Single and paired edits to a nanobody against NirD

The target was the nitrite reductase small subunit NirD from an unclassified Neptuniibacter.

Target sequence: MTTIDSNAEWIDLCSKNDLIPHSGVAAMHEGQQIALFYIPEYENEIFAVGNNDPFSGSNVLSRGLIGDLQGEPMVASPLYKQHFSLSSGACIEEPDVSVPVWPARFVDDQVQIML

Starting nanobody, numbered sequentially along the chain: QVQLVESGGGLVQAGGSLRLSCAVSGRIRANSIMGWFRQAPGKEREFVATIWLFNGRTLYADSVKGRFTISRDTAKNMVFLQMNSLKIEDTALYYCAVIEPGTGTRINRPSSVAYWGQGTQVTVSS

Here is the predicted structure of the unmutated complex.
């Protein structure tokens, strides 16, 4: 696994056709649930965060309400309504709480994330 | 195997500055968070600052905001802590830390840290 050096590895996670604009879908990679959000209005279009809501312990963030706070894309947990940045993973209400975020991109018809 | 090596500690007068460095060997995930914690004699290890490696977002303890700056050089696998306007209460052993996704939900707690360095001593004299 390559992380912070120049040998970081992009992997294919799913087809772009699996995504719904302005909505989240859950994907699985090596036992980890990843919430993918396709938001075409942003230059990066595609965002990947952990699907686990750290306040409830449930894998629900892909079902959250998408929003924007001053140009930063956000998701609100469907259970407890905390907001998480789709760019950084940080919780807005409790900034010391974070969900994992993966760099994500489209290459051809594939959604890729960087491990 | 991940190893973290701190450097840059030393003795400095109050009001002075120091710059700590942390070199990372081995591989960590792209979505890792790195940071600094410190431990003064007789006290528990406490959060100082963190930085998200892939986008550079930072978080600071209230006691160091405006005086300390955390930064990263991902090409060199290094993280830095610039410490300005040092106070006697900043005296501590400073630890570099890596927090990986899934080890904890609060990034300012020692229990969330996956890998620790050995620490570098900072001593601030009056």
């Amino acid at each position: 696994m390559t992380t912070i050096d120049s040998n970081a590895e992009w992997i294919d996670l799913c087809s772009k056709n699996d995504l719904i604009p302005h909505s989240g879908v859950a994907a699985m990679h090596e036992g980890q649930q990843i919430a993918l959000f396709y938001i075409p209005e942003y230059e990066n279009e595609i965002f990947a965060v952990g699907n686990n809501d750290p306040f409830s312990g449930s894998n629900v963030l892909s079902r959250g309400l998408i929003g924007d706070l001053q140009g930063e894309p956000m998701v609100a947990s469907p259970l407890y309504k905390q907001h998480f940045s789709l760019s950084s993973g940080a919780c807005i209400e409790e900034p010391d709480v974070s969900v994992p975020v993966w760099p994500a991109r489209f290459v051809d018809d594939q959604v890729q994330i960087m491990l | 195997q991940v190893q973290l090596v701190e450097s840059g500690g030393g003795l400095v007068q109050a009001g002075g500055s120091l710059r700590l460095s942390c070199a990372v060997s081995g591989r960590i995930r792209a979505n890792s968070i790195m940071g600094w914690f410190r431990q003064a004699p007789g006290k528990e290890r406490e959060f100082v600052a963190t930085i998200w490696l892939f986008n550079g977002r930072t978080l600071y303890a209230d006691s160091v905001k405006g005086r300390f700056t955390i930064s990263r050089d991902t090409a060199k696998n290094m993280v830095f802590l610039q410490m300005n306007s040092l106070k006697i209460e900043d005296t501590a052993l400073y630890y570099c830390a890596v927090i990986e996704p899934g080890t904890g939900t609060r990034i300012n707690r020692p229990s969330s840290v996956a890998y620790w360095g050995q620490g570098t001593q900072v001593t601030v004299s009056s």

All structures and binding outcomes below are computed predictions, with no affinity measurement behind them.

1. G102V, in CDR3, was predicted to improve binding over the starting design. The binder's Gly102 had made no steady contact, whereas Val102 formed a hydrogen bond through its backbone to target Gln32. Binder residues Ala30, Phe54 and Asn55 also gained packing against target Pro103, Ser87 and Ser88, respectively. Valine allows fewer backbone conformations than glycine and may have held the loop in a suitable shape. This design became the reference.

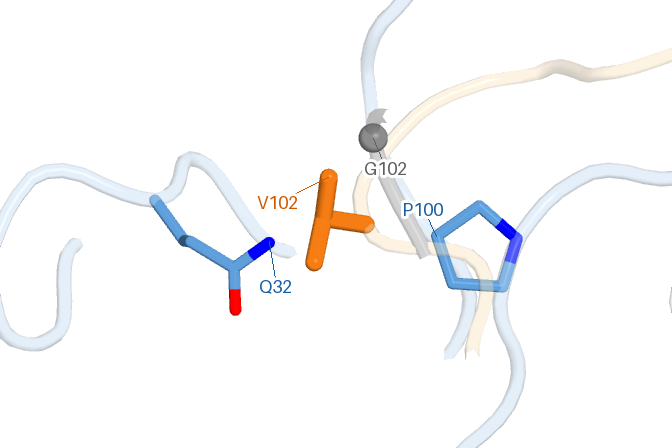
G102V beside target Gln32 and Pro100, with the old side chain in gray, the new one in orange and target residues in blue. In every panel, a dashed line is a polar contact in that particular model; the description keeps to bonds found in a majority of the models.

2. With N31Y, in CDR1, the modelled interaction became much weaker. The binder's Asn31 had packed against target Val101 and hydrogen-bonded to its backbone. Tyr31 packed against target Val101 and Trp102 but lacked the hydrogen bond, and binder Ala30 lost contact with target Met114. A short amide probably suited this exposed backbone better than a large ring. The edit was dropped.

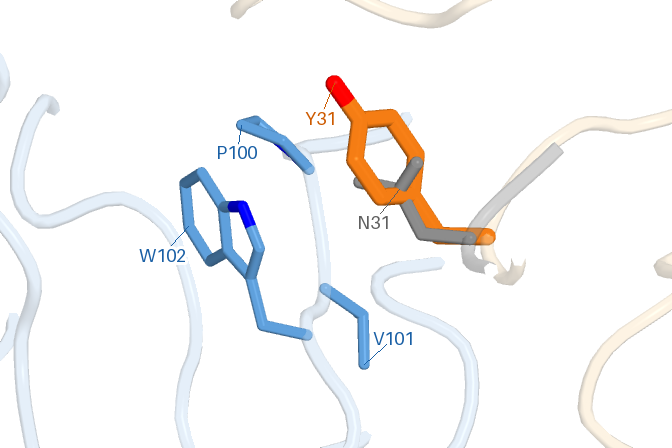
N31Y with target Pro100, Val101 and Trp102.

3. F54S, in CDR2, underperformed the reference by a wide margin in silico. The binder's Phe54 had lain against target Ser87, Val101 and Pro103, while Ser54 made only a hydrogen bond to the Ser87 backbone. CDR3 contacts changed as well: binder Thr103 and Gly104 gained interactions, but Pro101 left target Pro100 and Val102 lost its bond to target Gln32. In this pose, the ring may have helped to seat the whole binder. Phe54 was retained.

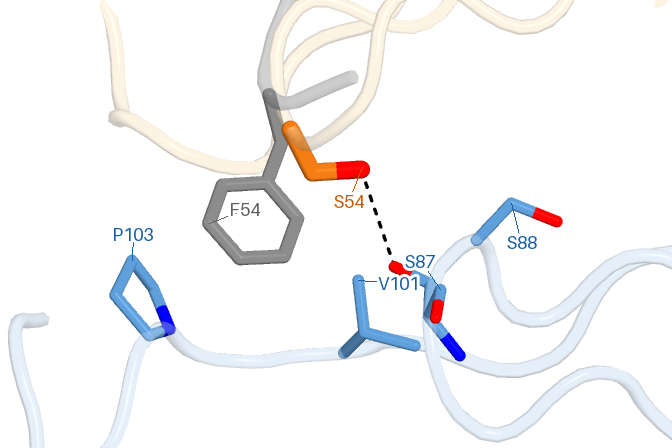
F54S with target Ser87, Ser88, Val101 and Pro103.

4. L59I/G104K was predicted to impair binding. In CDR2, Leu59 had packed against target Pro95 and Asp96, and Ile59 reached only Pro95. In CDR3, Gly104 had merely grazed target Pro54 and residues Ser98 to Pro100, whereas Lys104 packed against target Pro54 and Val97. The lysine's charge found no partner on this largely nonpolar patch, but either edit could have caused the decline. Neither was kept.

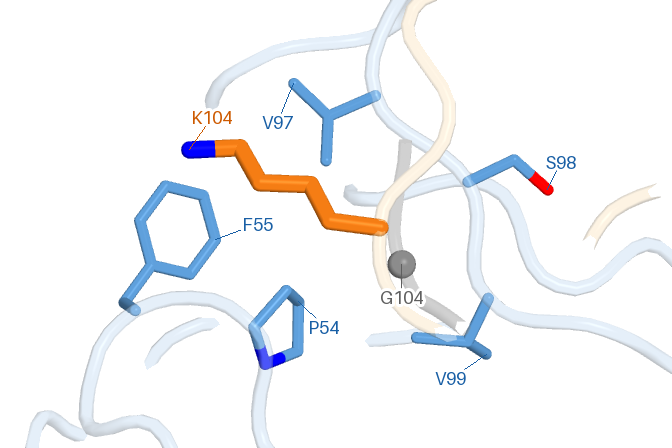
G104K with target Pro54, Phe55, Val97, Ser98 and Val99.

5. The CDR3 edit P101A greatly weakened the modelled interaction. The binder's Pro101 had rested against target Pro100, which Ala101 only brushed. The neighboring Val102 again lost its bond to target Gln32, although binder Thr103 gained packing against target Asn52 and Pro54. Proline probably provided both a nonpolar contact and a constraint on the loop backbone. The reference was unchanged.

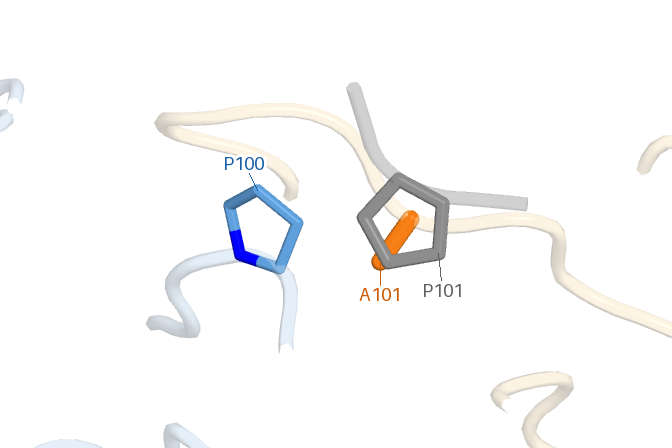
P101A with target Pro100.

6. I107Y, also in CDR3, underperformed in silico. The binder's Ile107 had packed against target Asp96 and shared a backbone-to-backbone hydrogen bond with it. Tyr107 instead hydrogen-bonded to target Ser98 and to the backbones of Ser88 and Val99. The pose shifted, bringing some new contacts, including with target Trp102, but binder Phe54, Asn55 and Arg57 lost their packing on target Ser87, Ser88 and Ala90. The larger side chain seemed to gain its bonds at the expense of the existing fit, and it was not carried forward.

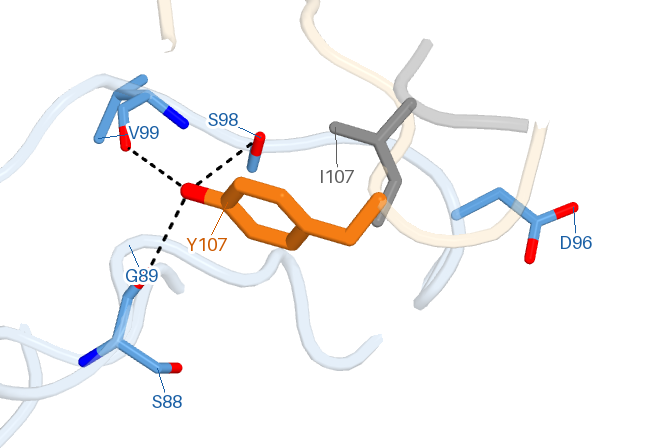
I107Y with target Ser88, Gly89, Asp96, Ser98 and Val99.

7. L59N made the modelled interaction weaker. Where the binder's Leu59 had covered target Pro95 and Asp96, Asn59 made only a glancing contact with Pro95. The same three CDR2 contacts lost in design 6 disappeared here. A proline ring offers little to a polar amide, so leucine's nonpolar reach may have helped hold CDR2 against the target. Leu59 stayed.

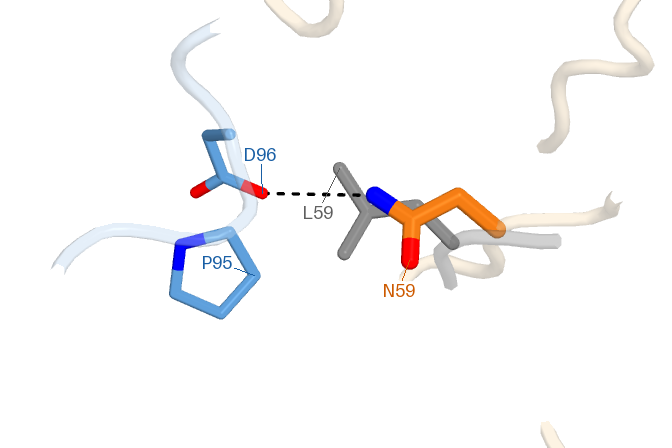
L59N with target Pro95 and Asp96.

8. R57Q/P101A was predicted to impair binding severely. In CDR2, Arg57 had packed against target Ser88 and Ala90, while Gln57 packed against and hydrogen-bonded to Ser88 alone. Binder Ala101 again scarcely reached target Pro100, and the bond from Val102 to target Gln32 was lost. Because P101A alone had produced a large decline, this design said little about Gln57. Both edits were discarded.

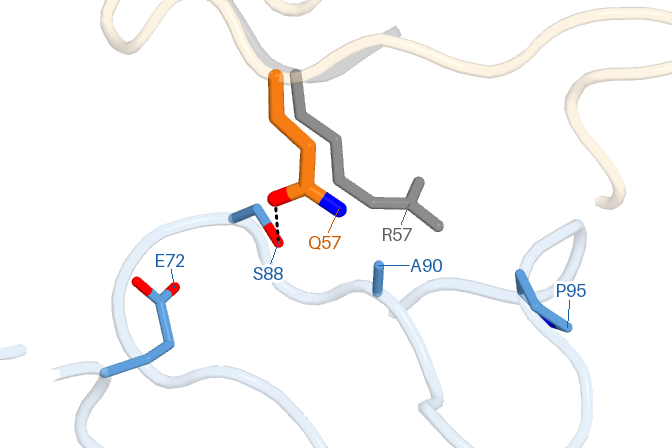
R57Q with target Glu72, Ser88, Ala90 and Pro95.

9. F54W left predicted binding essentially unchanged. The binder's Trp54 kept the packing against target Pro103 but not the contacts Phe54 had made with target Ser87 and Val101. Together with design 3, this suggested that the pose benefited from a bulky side chain here without requiring every contact of phenylalanine. The reference kept Phe54.

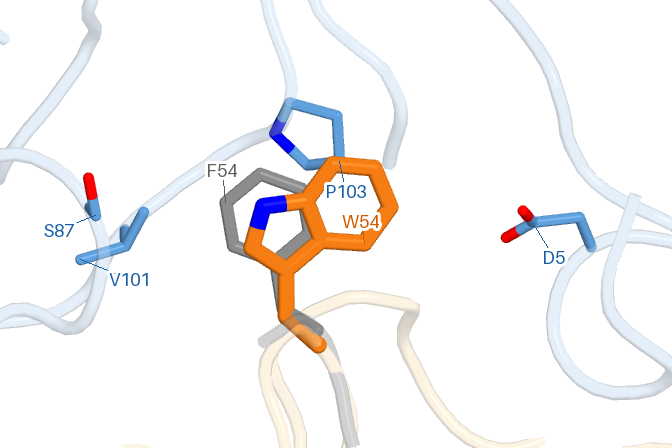
F54W with target Asp5, Ser87, Val101 and Pro103.

10. G104P/I107V outperformed the reference in silico. Binder Pro104 packed against target Asn52, Pro54 and Val99, a site that glycine had hardly touched. Val107 preserved isoleucine's packing and backbone hydrogen bond with target Asp96. The pose shifted, and binder Asn55 gained a hydrogen bond to target Glu72, while Ala30 left target Pro103 and Met114 and Phe54 left target Val101. Proline may have filled the site while stiffening CDR3, although the two edits' contributions were not separated. Both entered the new reference.

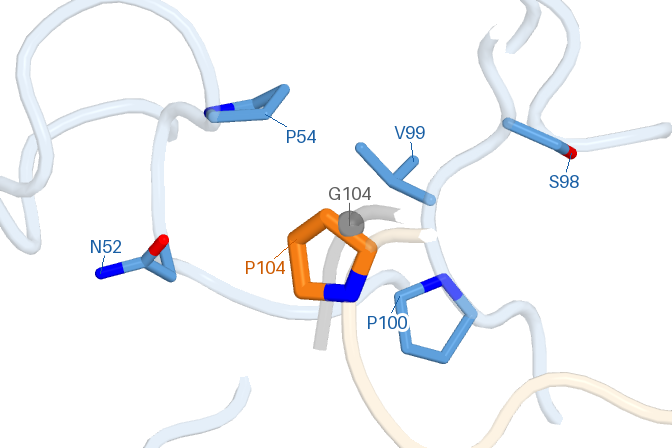
G104P with target Asn52, Pro54, Ser98, Val99 and Pro100.

11. After P104I, the modelled interaction was far weaker. Of the proline's three target partners, binder Ile104 retained only Pro54. The pose moved again, restoring some earlier contacts of binder Ala30 and Phe54 but breaking the hydrogen bonds to target Glu72 and Gln32 and the packing of binder Trp52 on target Ala90. Nonpolar character alone appeared insufficient, pointing to proline's compact ring or restricted backbone as the useful feature. Pro104 was retained.

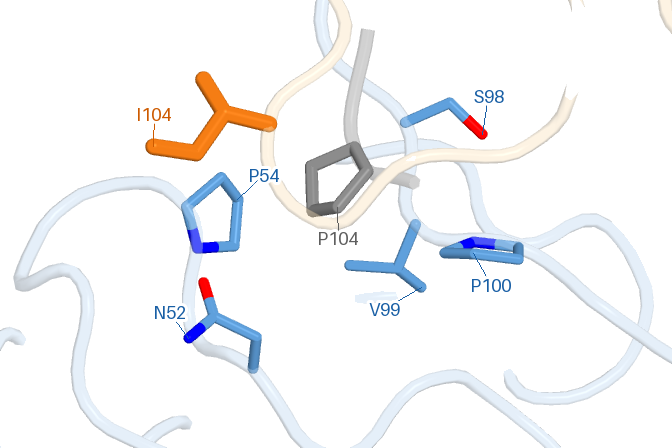
P104I with target Asn52, Pro54, Ser98, Val99 and Pro100.

12. F54Y/R106Y performed about as well as the reference in silico. Binder Tyr54 packed against target Ser87, as phenylalanine now did. In CDR3, Tyr106 kept arginine's packing against target Asp96 and Val97 but could not form its salt bridge with Asp96. That charge pair may therefore have been dispensable, unless one edit offset the other. Neither was adopted.

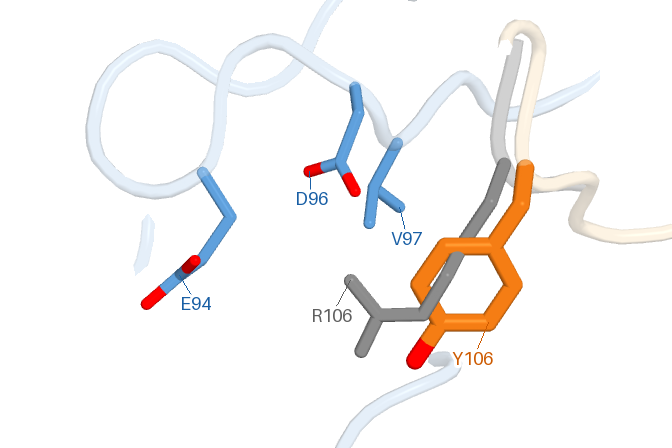
R106Y with target Glu94, Asp96 and Val97.

13. F54S, made on the current reference, was predicted to improve binding. The binder's Phe54 had been packing only against target Ser87, and Ser54 lightly touched Ser87 and Ser88. In CDR1, Arg27 gained packing against target Asn7. The contrast with design 3 probably reflected the pose adopted in design 10, in which the ring no longer lay on target Val101 and Pro103 and had less to contribute. The contacts did not clearly explain the gain itself. This design became the reference.

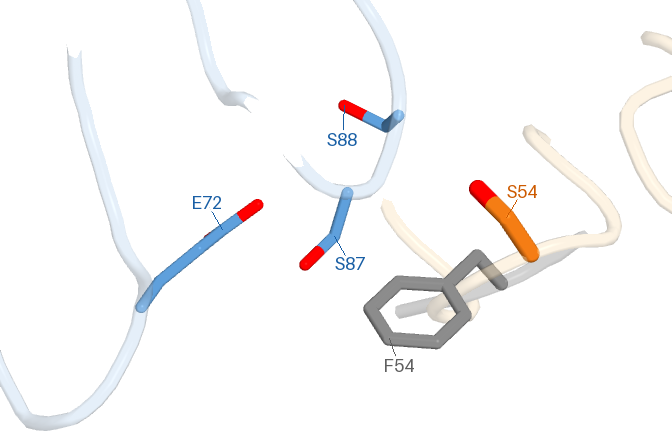
F54S with target Glu72, Ser87 and Ser88.

14. L59P/R106Y underperformed badly in silico. Binder Leu59 had packed against target Pro95 and Asp96, and Arg106 had formed salt bridges with target Glu94 and Asp96 while packing on Val97. The edited binder could not be placed reliably, so its contacts could not be assessed. Since Tyr106 had been tolerated in design 12, proline was the likelier cause, perhaps by distorting the strand at the end of CDR2, though neither edit was tested alone. Both were dropped.

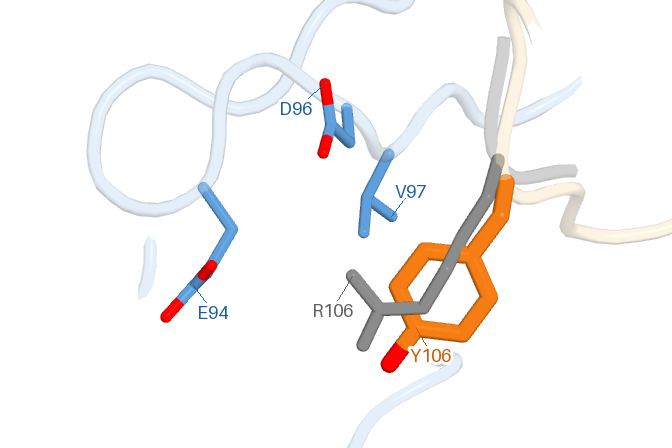
R106Y with target Glu94, Asp96 and Val97.

15. R27T, in CDR1, had no appreciable effect on the modelled interaction. The binder's Arg27 had packed against target Asn7 and Ala8, whereas Thr27 packed against and hydrogen-bonded to target Asp5. The target's N-terminal segment apparently accommodated either arrangement. Arg27 remained in the reference.

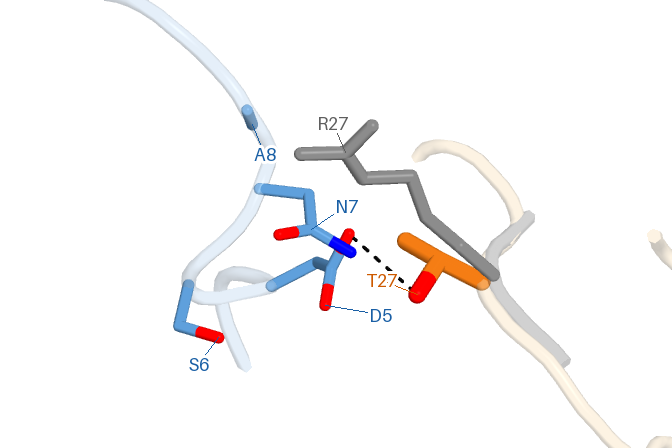
R27T with target Asp5, Ser6, Asn7 and Ala8.

16. With I28V, also in CDR1, predicted binding stayed about level. Ile28 had packed against target Ile4 in the starting design, but by this stage neither it nor valine made a steady contact. Removing one methyl group from a side chain outside the interface would be expected to matter little. The edit was not kept.

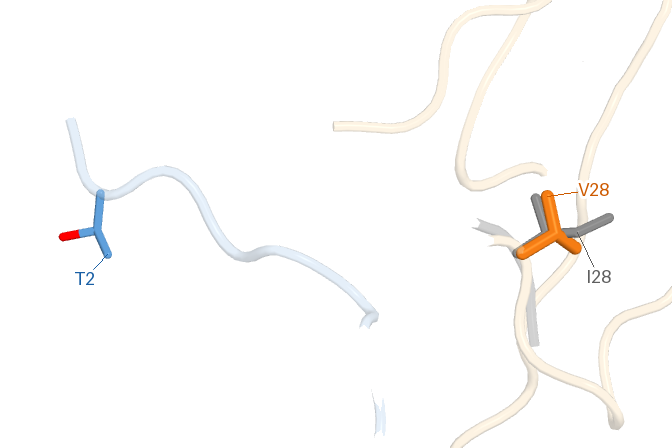
I28V with target Thr2.

The best design overall was design 13, which carried F54S/G102V/G104P/I107V. It far outperformed the starting nanobody in silico, and its interface was predicted with confidence.

Final sequence: QVQLVESGGGLVQAGGSLRLSCAVSGRIRANSIMGWFRQAPGKEREFVATIWLSNGRTLYADSVKGRFTISRDTAKNMVFLQMNSLKIEDTALYYCAVIEPVTPTRVNRPSSVAYWGQGTQVTVSS

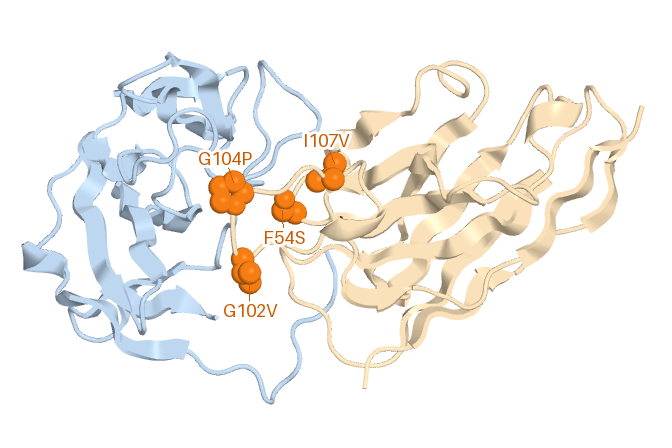
The final complex, with the target in pale blue, the binder in pale orange and side chains that differ from the start as orange spheres.

The predictions favored a binder whose CDR3 followed the target loop from Glu94 to Pro100, with backbone hydrogen bonds from binder Thr105 to target Ser98 and from binder Val107 to target Asp96. Compact, conformationally restricted residues suited this CDR3: Pro101 against target Pro100, Val102 with its backbone bonded to target Gln32, and Pro104 against target Asn52, Pro54 and Val99. Position 107 accepted valine or isoleucine. Binder Arg106 paired with the target's acidic Glu94 and Asp96, although its charge was not shown to be essential.

Outside CDR3, the models favored a short amide at binder position 31 to bond with the target Val101 backbone, and leucine at 59 to cover target Pro95 and Asp96. Binder Trp52, against target Ser88, Ala90 and Ser98, and Asn55, bonded to target Glu72, also contributed contacts but were never varied. Position 54 depended on context, favoring an aromatic ring while it could reach target Pro103 and serine after the pose had shifted. Positions 27 and 28 tolerated the edits tried. The predictions argued against tyrosine at 31 or 107, alanine at 101, isoleucine at 104 and asparagine at 59, and more generally against gaining new contacts at the cost of established hydrogen bonds.